# Reviewing a nanobody against an HPr domain-containing protein

The target is an HPr domain-containing protein from Alphaproteobacteria. Its site is a face of beta strands, bordered by loops and helical residues, and the binder is a 115-residue nanobody.

Target sequence: MSEQTATASAKIINKLGLHIRPSRHFSSLVRSWDAIVTVRNQDRMAAGDSQLDLLMLLANEGTVLEISATGPQAREAVDSLVKLIEDRFGERE

Starting nanobody: QLQLVESGGGLVQAGGSMRLSCAASRNDDILAMGWHRQAPGKQRELVAKILLSSIRYADSVKGRFTISRDNTKNTVYLQMNSLKVEDTAVYYCAAVLESTYDRYWGQGTQVTVSS

The predicted pose of the binder on its target:
């Protein structure tokens, strides 16, 4: 079986942080991959496919998130999520 | 180490129902539990999973299948209703440990849906 585990850290750089729109975008992107994704902010942990869990991370600008994944597309999932964060979730600021 | 034991498979007529069970050998450190299936000549595909409090289903089973977990959190169930011939597959229980992110698989249970 083609199981992978992948992890990365990414810093929130958009002004408003991981609010409603970024959390929806993030969770939708996670759902497009064949992987189980979790996201950590220190002692808070979220199911990557849950907008509500992501909102409860309370991740503001400057917060470093740890993104972990397992599954056939784990690396692709992690890489795309890091890119989404680096693109400020599509926000201008 | 984690061991997973599936039960509940067998033969059922189209339109019928079946419930699968999967018991894990421990009740801690389990991040996710779920079900995959593999039909002859096809790739193994996700059917349903519970990750923390998040539940997800494959599009092909939404509205027909329900995943649940008992209150001890070491057993997961798959209730399959309105079964179709195309649901015929070997169904595998899967679990992921929080500490290692390793995924473990059961041996599988055959589900056969006859027309």
């Amino acid at each position: 079986m083609s199981e992978q585990t992948a992890t990365a850290s990414a810093k929130i750089i958009n002004k408003l942080g991981l609010h409603i729109r970024p959390s929806r975008h993030f969770s939708s992107l996670v759902r497009s991959w064949d992987a189980i994704v979790t996201v950590r902010n220190q002692d808070r942990m979220a199911a990557g496919d849950s907008q509500l869990d992501l909102l409860m991370l309370l991740a503001n600008e400057g917060t470093v998130l740890e993104i972990s994944a397992t599954g056939p597309q784990a690396r692709e999932a992690v890489d795309s999520l890091v890119k989404l964060i680096e693109d400020r979730f599509g926000e201008r600021e | 180490q984690l061991q997973l034991v599936e039960s509940g498979g067998g033969l059922v007529q189209a339109g019928g129902s079946m419930r699968l069970s999967c018991a894990a050998s421990r009740n801690d450190d389990i991040l996710a539990m779920g079900w995959h299936r593999q039909a002859p000549g096809k790739q193994r595909e996700l059917v349903a999973k519970i990750l923390l409090s998040s539940i997800r289903y494959a599009d092909s089973v939404k509205g027909r299948f329900t995943i649940s977990r008992d209150n001890t959190k070491n057993t997961v169930y798959l209730q399959m209703n309105s079964l179709k011939v195309e649901d015929t597959a070997v169904y595998y229980c899967a679990a992921v440990l929080e500490s290692t992110y390793d995924r473990y698989w059961g041996q599988g249970t055959q589900v056969t849906v006859s027309s």

Numbering runs sequentially along each chain and follows no antibody scheme. All structures and binding outcomes here are computed, not measured.

In the starting model, the binder's CDR2 lies over target I36, T38 and M45 to D49, while CDR1 touches target T38. CDR3 follows the target strand from S68 to T70 and reaches target E3 and R40. Each design is compared with the baseline, meaning the best design up to that point.

## 1. L31I

With L31I, predicted affinity for the target is about the same. In CDR1, L31 rests against target T38, whereas isoleucine only grazes target T38 and M45. The two side chains match in size and hydrophobicity, which may explain the tolerance. The starting design remains the baseline.

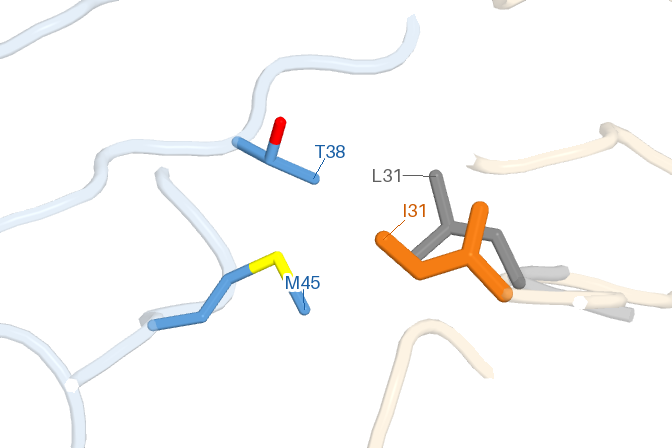
L31I beside target T38 and M45, with the old side chain gray, the new one orange and target residues blue. These views use one predicted model apiece and draw its polar contacts as dashes; only those that persist from model to model count as bonds in the text.

## 2. Y101I

If the binder undergoes Y101I, its complex is expected to form less readily. Y101, in CDR3, hydrogen-bonds to target T38, lies along target S68, A69 and T70, and makes a backbone hydrogen bond to T70. The variant cannot be placed reliably. A shorter, beta-branched side chain may cover these strands less well than a flat ring.

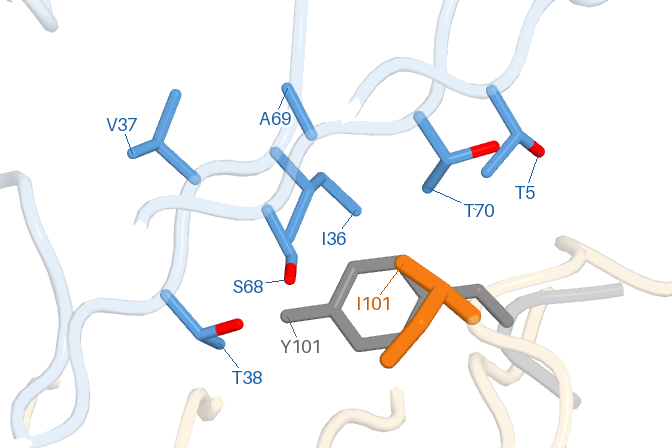
Y101I among target T38, S68, A69 and T70.

## 3. L51F/Y101F

For the L51F/Y101F variant, modelled binding is far worse. In the baseline, L51 of CDR2 sits against target I36, T38 and A47. Phenylalanine adds bulk there, while the second substitution removes the hydroxyl of binder Y101. No dependable complex emerges, and the two effects cannot be separated.

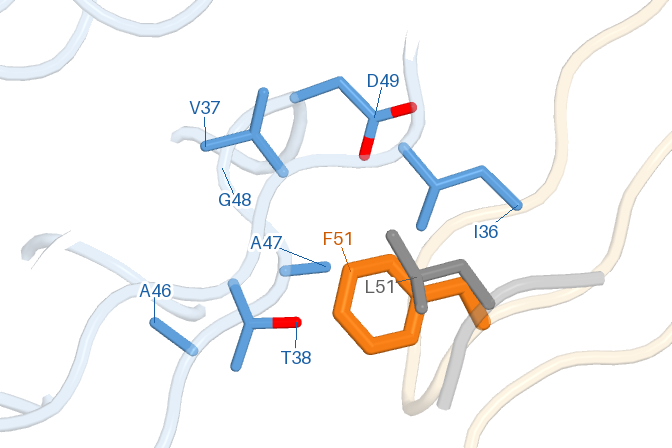
L51F near target I36, T38 and A47.

## 4. L51K/Y101N

Applied to this binder, L51K/Y101N is predicted to be highly detrimental. Lysine brings a charge to a position beside the nonpolar target I36 and A47, and asparagine gives up the ring that covers target S68 to T70. Either could be costly, but the binding geometry is too uncertain to tell.

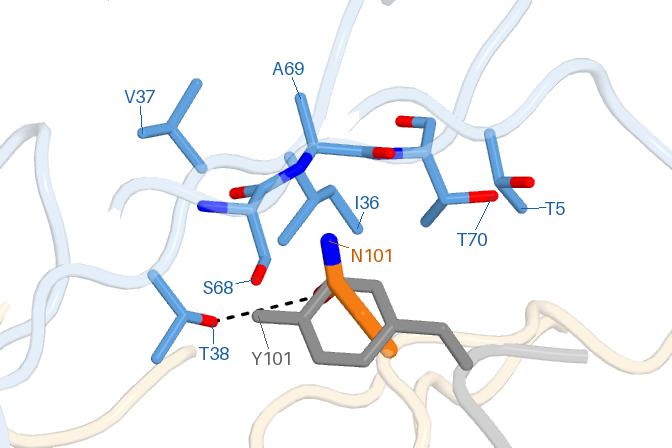
Y101N with target T38 and S68 to T70.

## 5. L51V/Y101F

With L51V/Y101F, computed affinity falls steeply. Valine shortens the binder side chain that reaches target I36, T38 and A47, and phenylalanine again removes the hydroxyl near target T38. The model settles on no trustworthy arrangement, so neither substitution can be singled out.

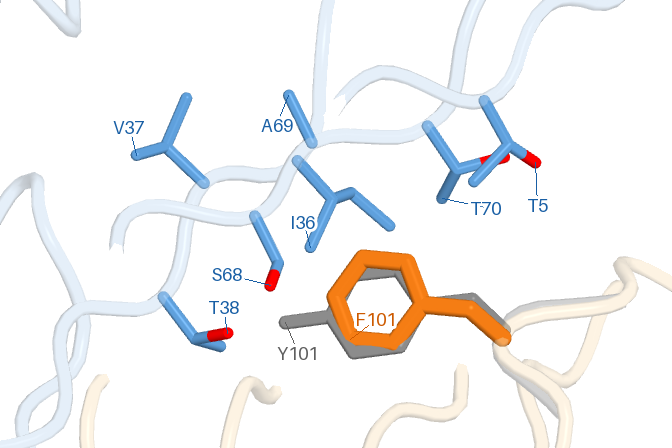
Y101F next to target T38, S68 and T70.

## 6. L31I/D102Q

If the binder undergoes L31I/D102Q, the complex is expected to form more readily. I31 touches target T38 more lightly than leucine does. In CDR3, D102 has no lasting partner, while Q102 brushes target T5 and T70. Its neighbour Y101 gains a backbone hydrogen bond to target T5 and hydrogen bonds to the backbones of target T38 and S68.

Since L31I alone is neutral, the gain points to D102Q, by itself or together with I31. Removing the charge may let CDR3 settle against the strands. Both substitutions enter the baseline.

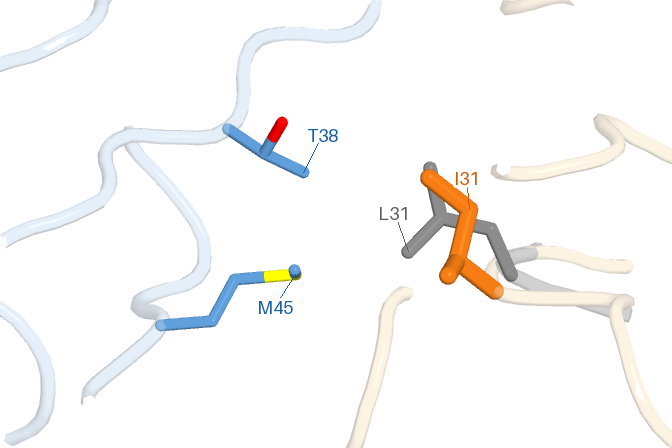
L31I shown with target T38 and M45.

## 7. L52V/Y101D

The L52V/Y101D variant is predicted to bind far worse. L52, in CDR2, normally leans on target M45 and A46, and Y101 now spans target T5, T38 and S68 to T70. Valine has less reach, and aspartate replaces a broad ring with a small charged group. Without a credible docked structure, both remain possible causes.

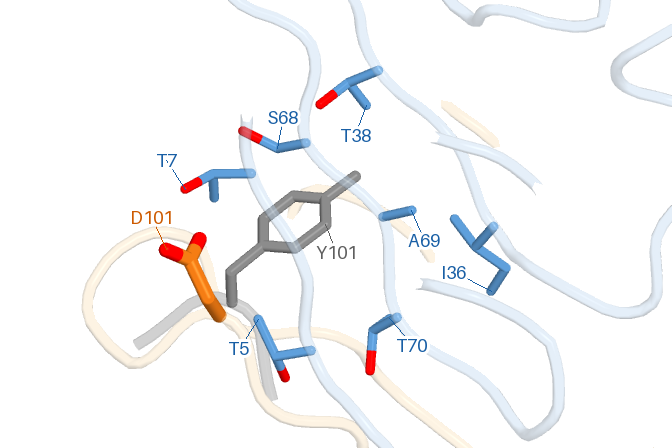
Y101D laid onto the earlier design's pose, near target T5, T38, S68 and T70.

## 8. L52G/Y101P

L52G/Y101P is predicted to be very harmful to binding. Glycine deletes the side chain that meets target M45 and A46. Proline removes the aromatic ring and backbone NH at binder position 101, whose main chain bonds to target T5. Both may also alter loop shape, though the variant's placement is unresolved.

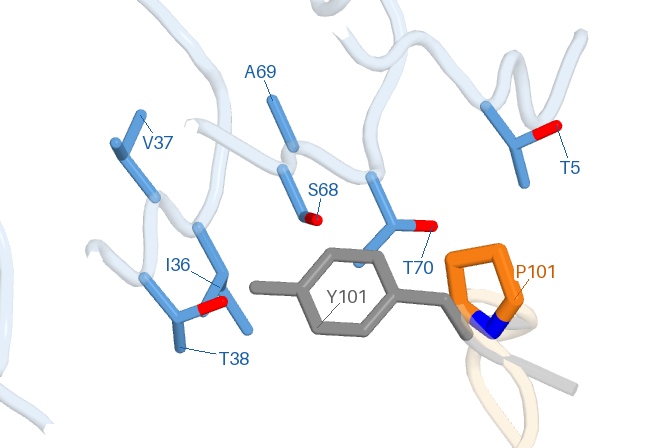
Y101P among target T5, T38 and S68 to T70.

## 9. R56A

With R56A, predicted affinity worsens. R56 of CDR2 lies against target R31 and D49 and forms a salt bridge with the latter, while alanine scarcely reaches D49. The bridge and packing appear to be worth more than relief from the nearby positive charge of target R31.

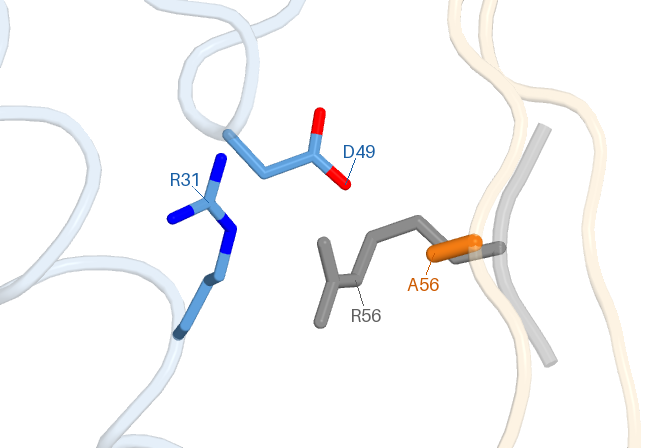
R56A beside target R31 and D49.

## 10. E98W/R103F

After E98W/R103F, the complex is expected to form far less readily. The baseline has CDR3 salt bridges from E98 to target R40 and from R103 to target E3. Aromatic side chains can reproduce neither charge pair. That is a plausible cause, but the variant has no reliable pose and the loss cannot be apportioned.

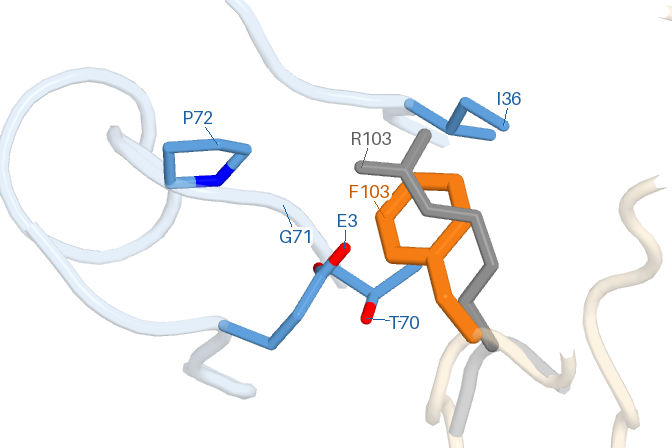
R103F laid onto the earlier design's pose, near target E3, I36 and T70.

## 11. K49F/L52I

For the K49F/L52I variant, computed binding is much weaker. Binder K49, in CDR2, contacts target I36 and pairs with target D49. Phenylalanine removes that charge, while isoleucine moves the branch point of the side chain facing target M45 and A46. The new contacts cannot be established with confidence.

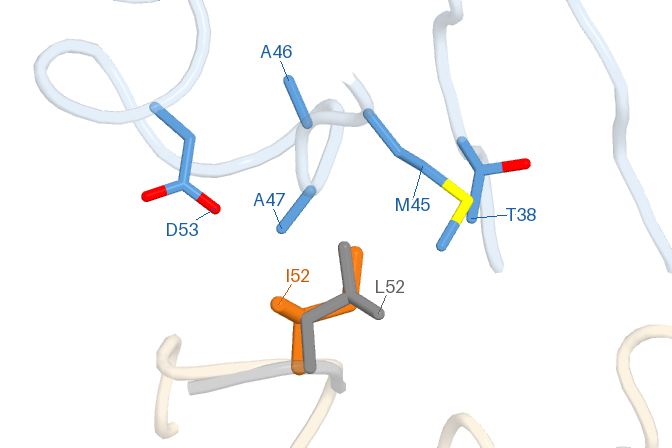
L52I with target M45, A46 and A47.

## 12. K49Y

Applied alone, K49Y is predicted to be detrimental. Tyrosine keeps the contact with target I36 but trades the salt bridge to target D49 for a hydrogen bond, probably a poorer match for a carboxylate. Binder Y101 also loses its packing against target T5 and its bond to the target T38 backbone. Binder R56 exchanges its charge clash with target R31 for a bond to that residue's backbone, apparently too little to compensate.

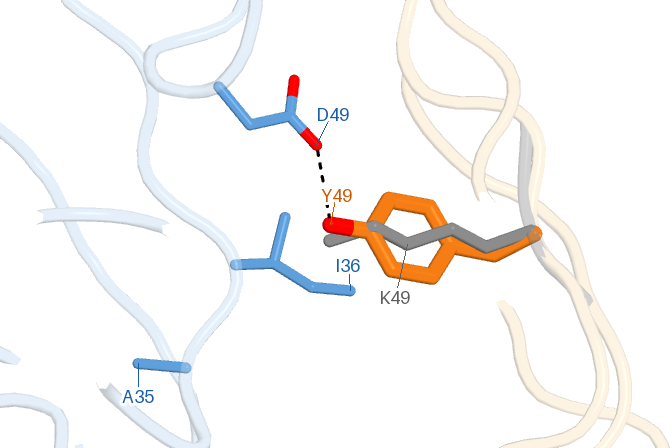
K49Y next to target I36 and D49.

## 13. L51W/V96I

With L51W/V96I, modelled affinity drops sharply. Tryptophan is much larger than the leucine that fits against target I36, T38 and A47, and isoleucine enlarges the CDR3 residue resting on target T70. Crowding at either place is conceivable, but no convincing complex is available to show it.

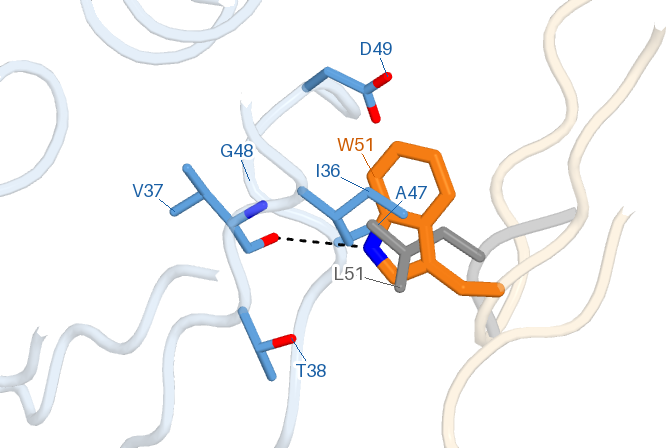
L51W among target I36, T38 and A47.

## 14. L51Q

If the binder undergoes L51Q, the complex is predicted to form more readily. Leucine offers only packing against target I36, T38 and A47. Glutamine keeps the A47 contact and hydrogen-bonds to target T38 and the backbone of target V37. Its amide seems to satisfy polar groups along this strand that leucine cannot.

The gain comes even though binder S54 loses its bond to target D49, and binder Y101 loses packing against target T5 and its bond to the target S68 backbone. L51Q joins the baseline.

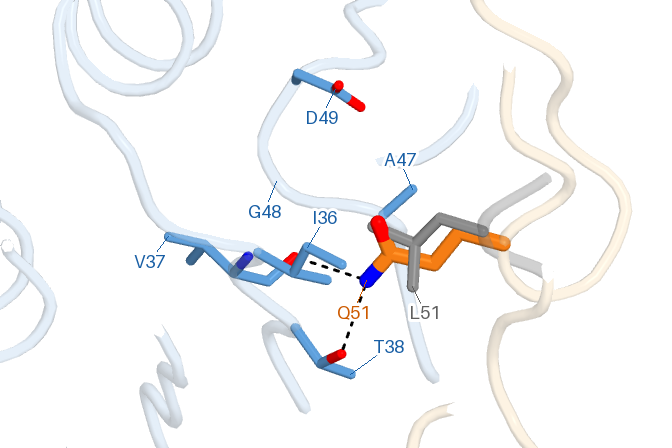
L51Q beside target V37, T38 and A47.

## 15. Q51S/S54K

The Q51S/S54K variant is modelled as binding far worse. Serine is probably too short to make glutamine's bonds to target V37 and T38. Lysine puts a long, charged chain where S54 of CDR2 hydrogen-bonds to target S50. The variant's orientation is uncertain, and either substitution could be responsible.

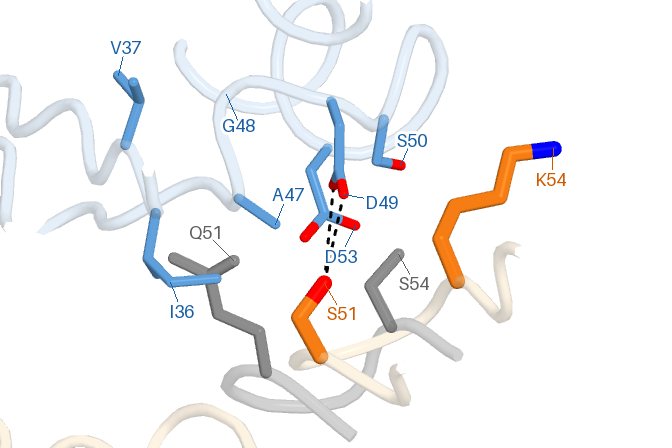
Q51S and S54K near target V37, A47, D49 and S50.

## 16. T100N/Y101F

Applied to this baseline, T100N/Y101F is predicted to be beneficial. In CDR3, N100 skims target T5 just as threonine does. F101 retains the ring's packing against target T38 and S68, without the backbone bond to target T5.

These contacts do not explain the gain, and neither substitution can take sole credit. The tyrosine hydroxyl is evidently dispensable in this setting. Both substitutions are carried forward.

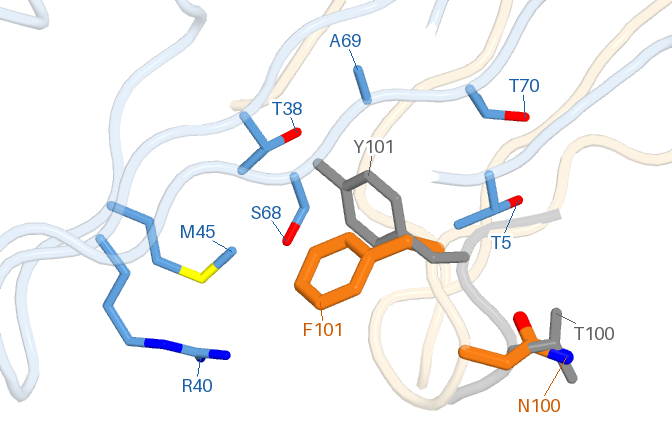
T100N and Y101F with target T5, T38 and S68.

## 17. I31T

With I31T, computed affinity declines. In the current baseline I31 sits against target T38, whereas threonine makes only glancing contact with target T38 and M45. Binder F101 also loses its packing against target T38, though it gains a backbone bond to target T5. A larger hydrophobic residue at binder position 31 may help keep this patch together.

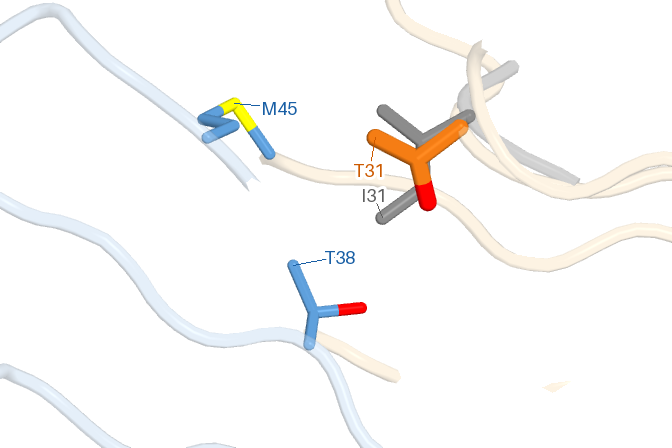
I31T near target T38 and M45.

## 18. R103S

If the binder undergoes R103S, the complex is expected to form much less readily. R103 lies against target E3 and I36 and makes a salt bridge with E3. Serine instead hydrogen-bonds to target T70, and binder F101 gains backbone bonds to target T5 and T70. The added bonds apparently cannot replace arginine's charge and reach.

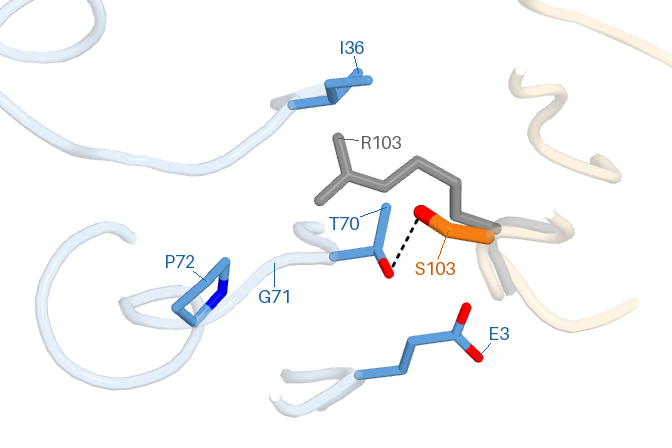
R103S among target E3, I36 and T70.

## 19. Q51V

For the Q51V variant, predicted binding is far worse. Valine contacts target I36 and A47 but cannot make glutamine's hydrogen bonds to target V37 and T38, and binder I31 loses its packing against target T38. New contacts appear from binder A32, S54 and F101 to target I36, D49 and T5, respectively. That they fall short supports the inference that the amide's bonds matter.

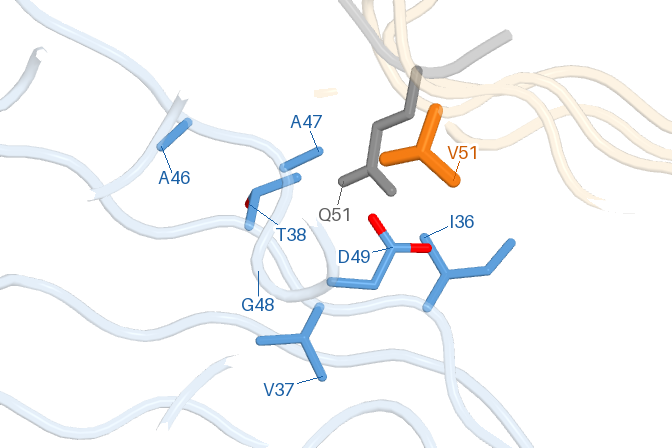
Q51V beside target I36, V37, T38 and A47.

## The resulting nanobody

The best design is design 16, which carries L31I/L51Q/T100N/Y101F/D102Q relative to the start. It is predicted to bind far better than the starting nanobody, with moderate confidence in the modelled interface.

Final sequence: QLQLVESGGGLVQAGGSMRLSCAASRNDDIIAMGWHRQAPGKQRELVAKIQLSSIRYADSVKGRFTISRDNTKNTVYLQMNSLKVEDTAVYYCAAVLESNFQRYWGQGTQVTVSS

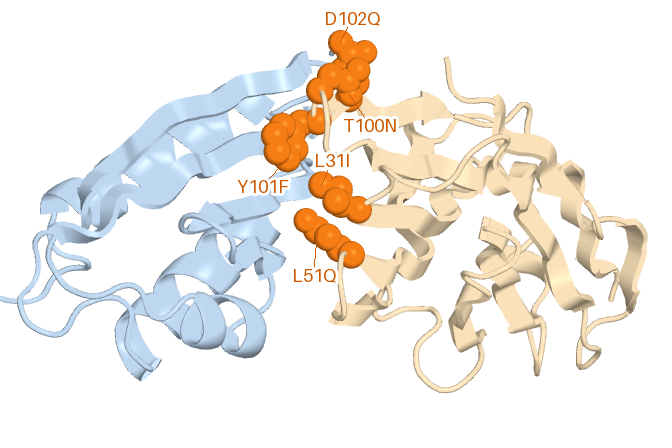
The whole final complex, with the target pale blue, the binder pale orange and side chains that differ from the start as orange spheres.

## What this target wants from a binder

At the centre of the site, the predictions favor both hydrogen bonding and packing around target T38. Glutamine is the preferred residue among those tried at binder position 51, where it reaches target T38 and the V37 backbone. Binder position 101 suits an aromatic ring over target T38 and S68, and position 31 suits leucine or isoleucine. Neutral glutamine appears preferable to aspartate at binder position 102.

Around that centre, the predictions favor positive side chains facing the target's acids: binder K49 and R56 at target D49, and binder R103 at target E3. A single substitution at each weakens predicted binding. Binder L52 and V96 add hydrophobic contact with target M45/A46 and T70, respectively, and binder E98 ends up against target M45, although none of these three is varied alone.

The changes to avoid are removing those positive charges, putting valine at binder position 51 or threonine at 31, and giving up the ring at 101. Bulky or charged residues at binder position 51 also look unfavorable, though that evidence comes only from paired substitutions.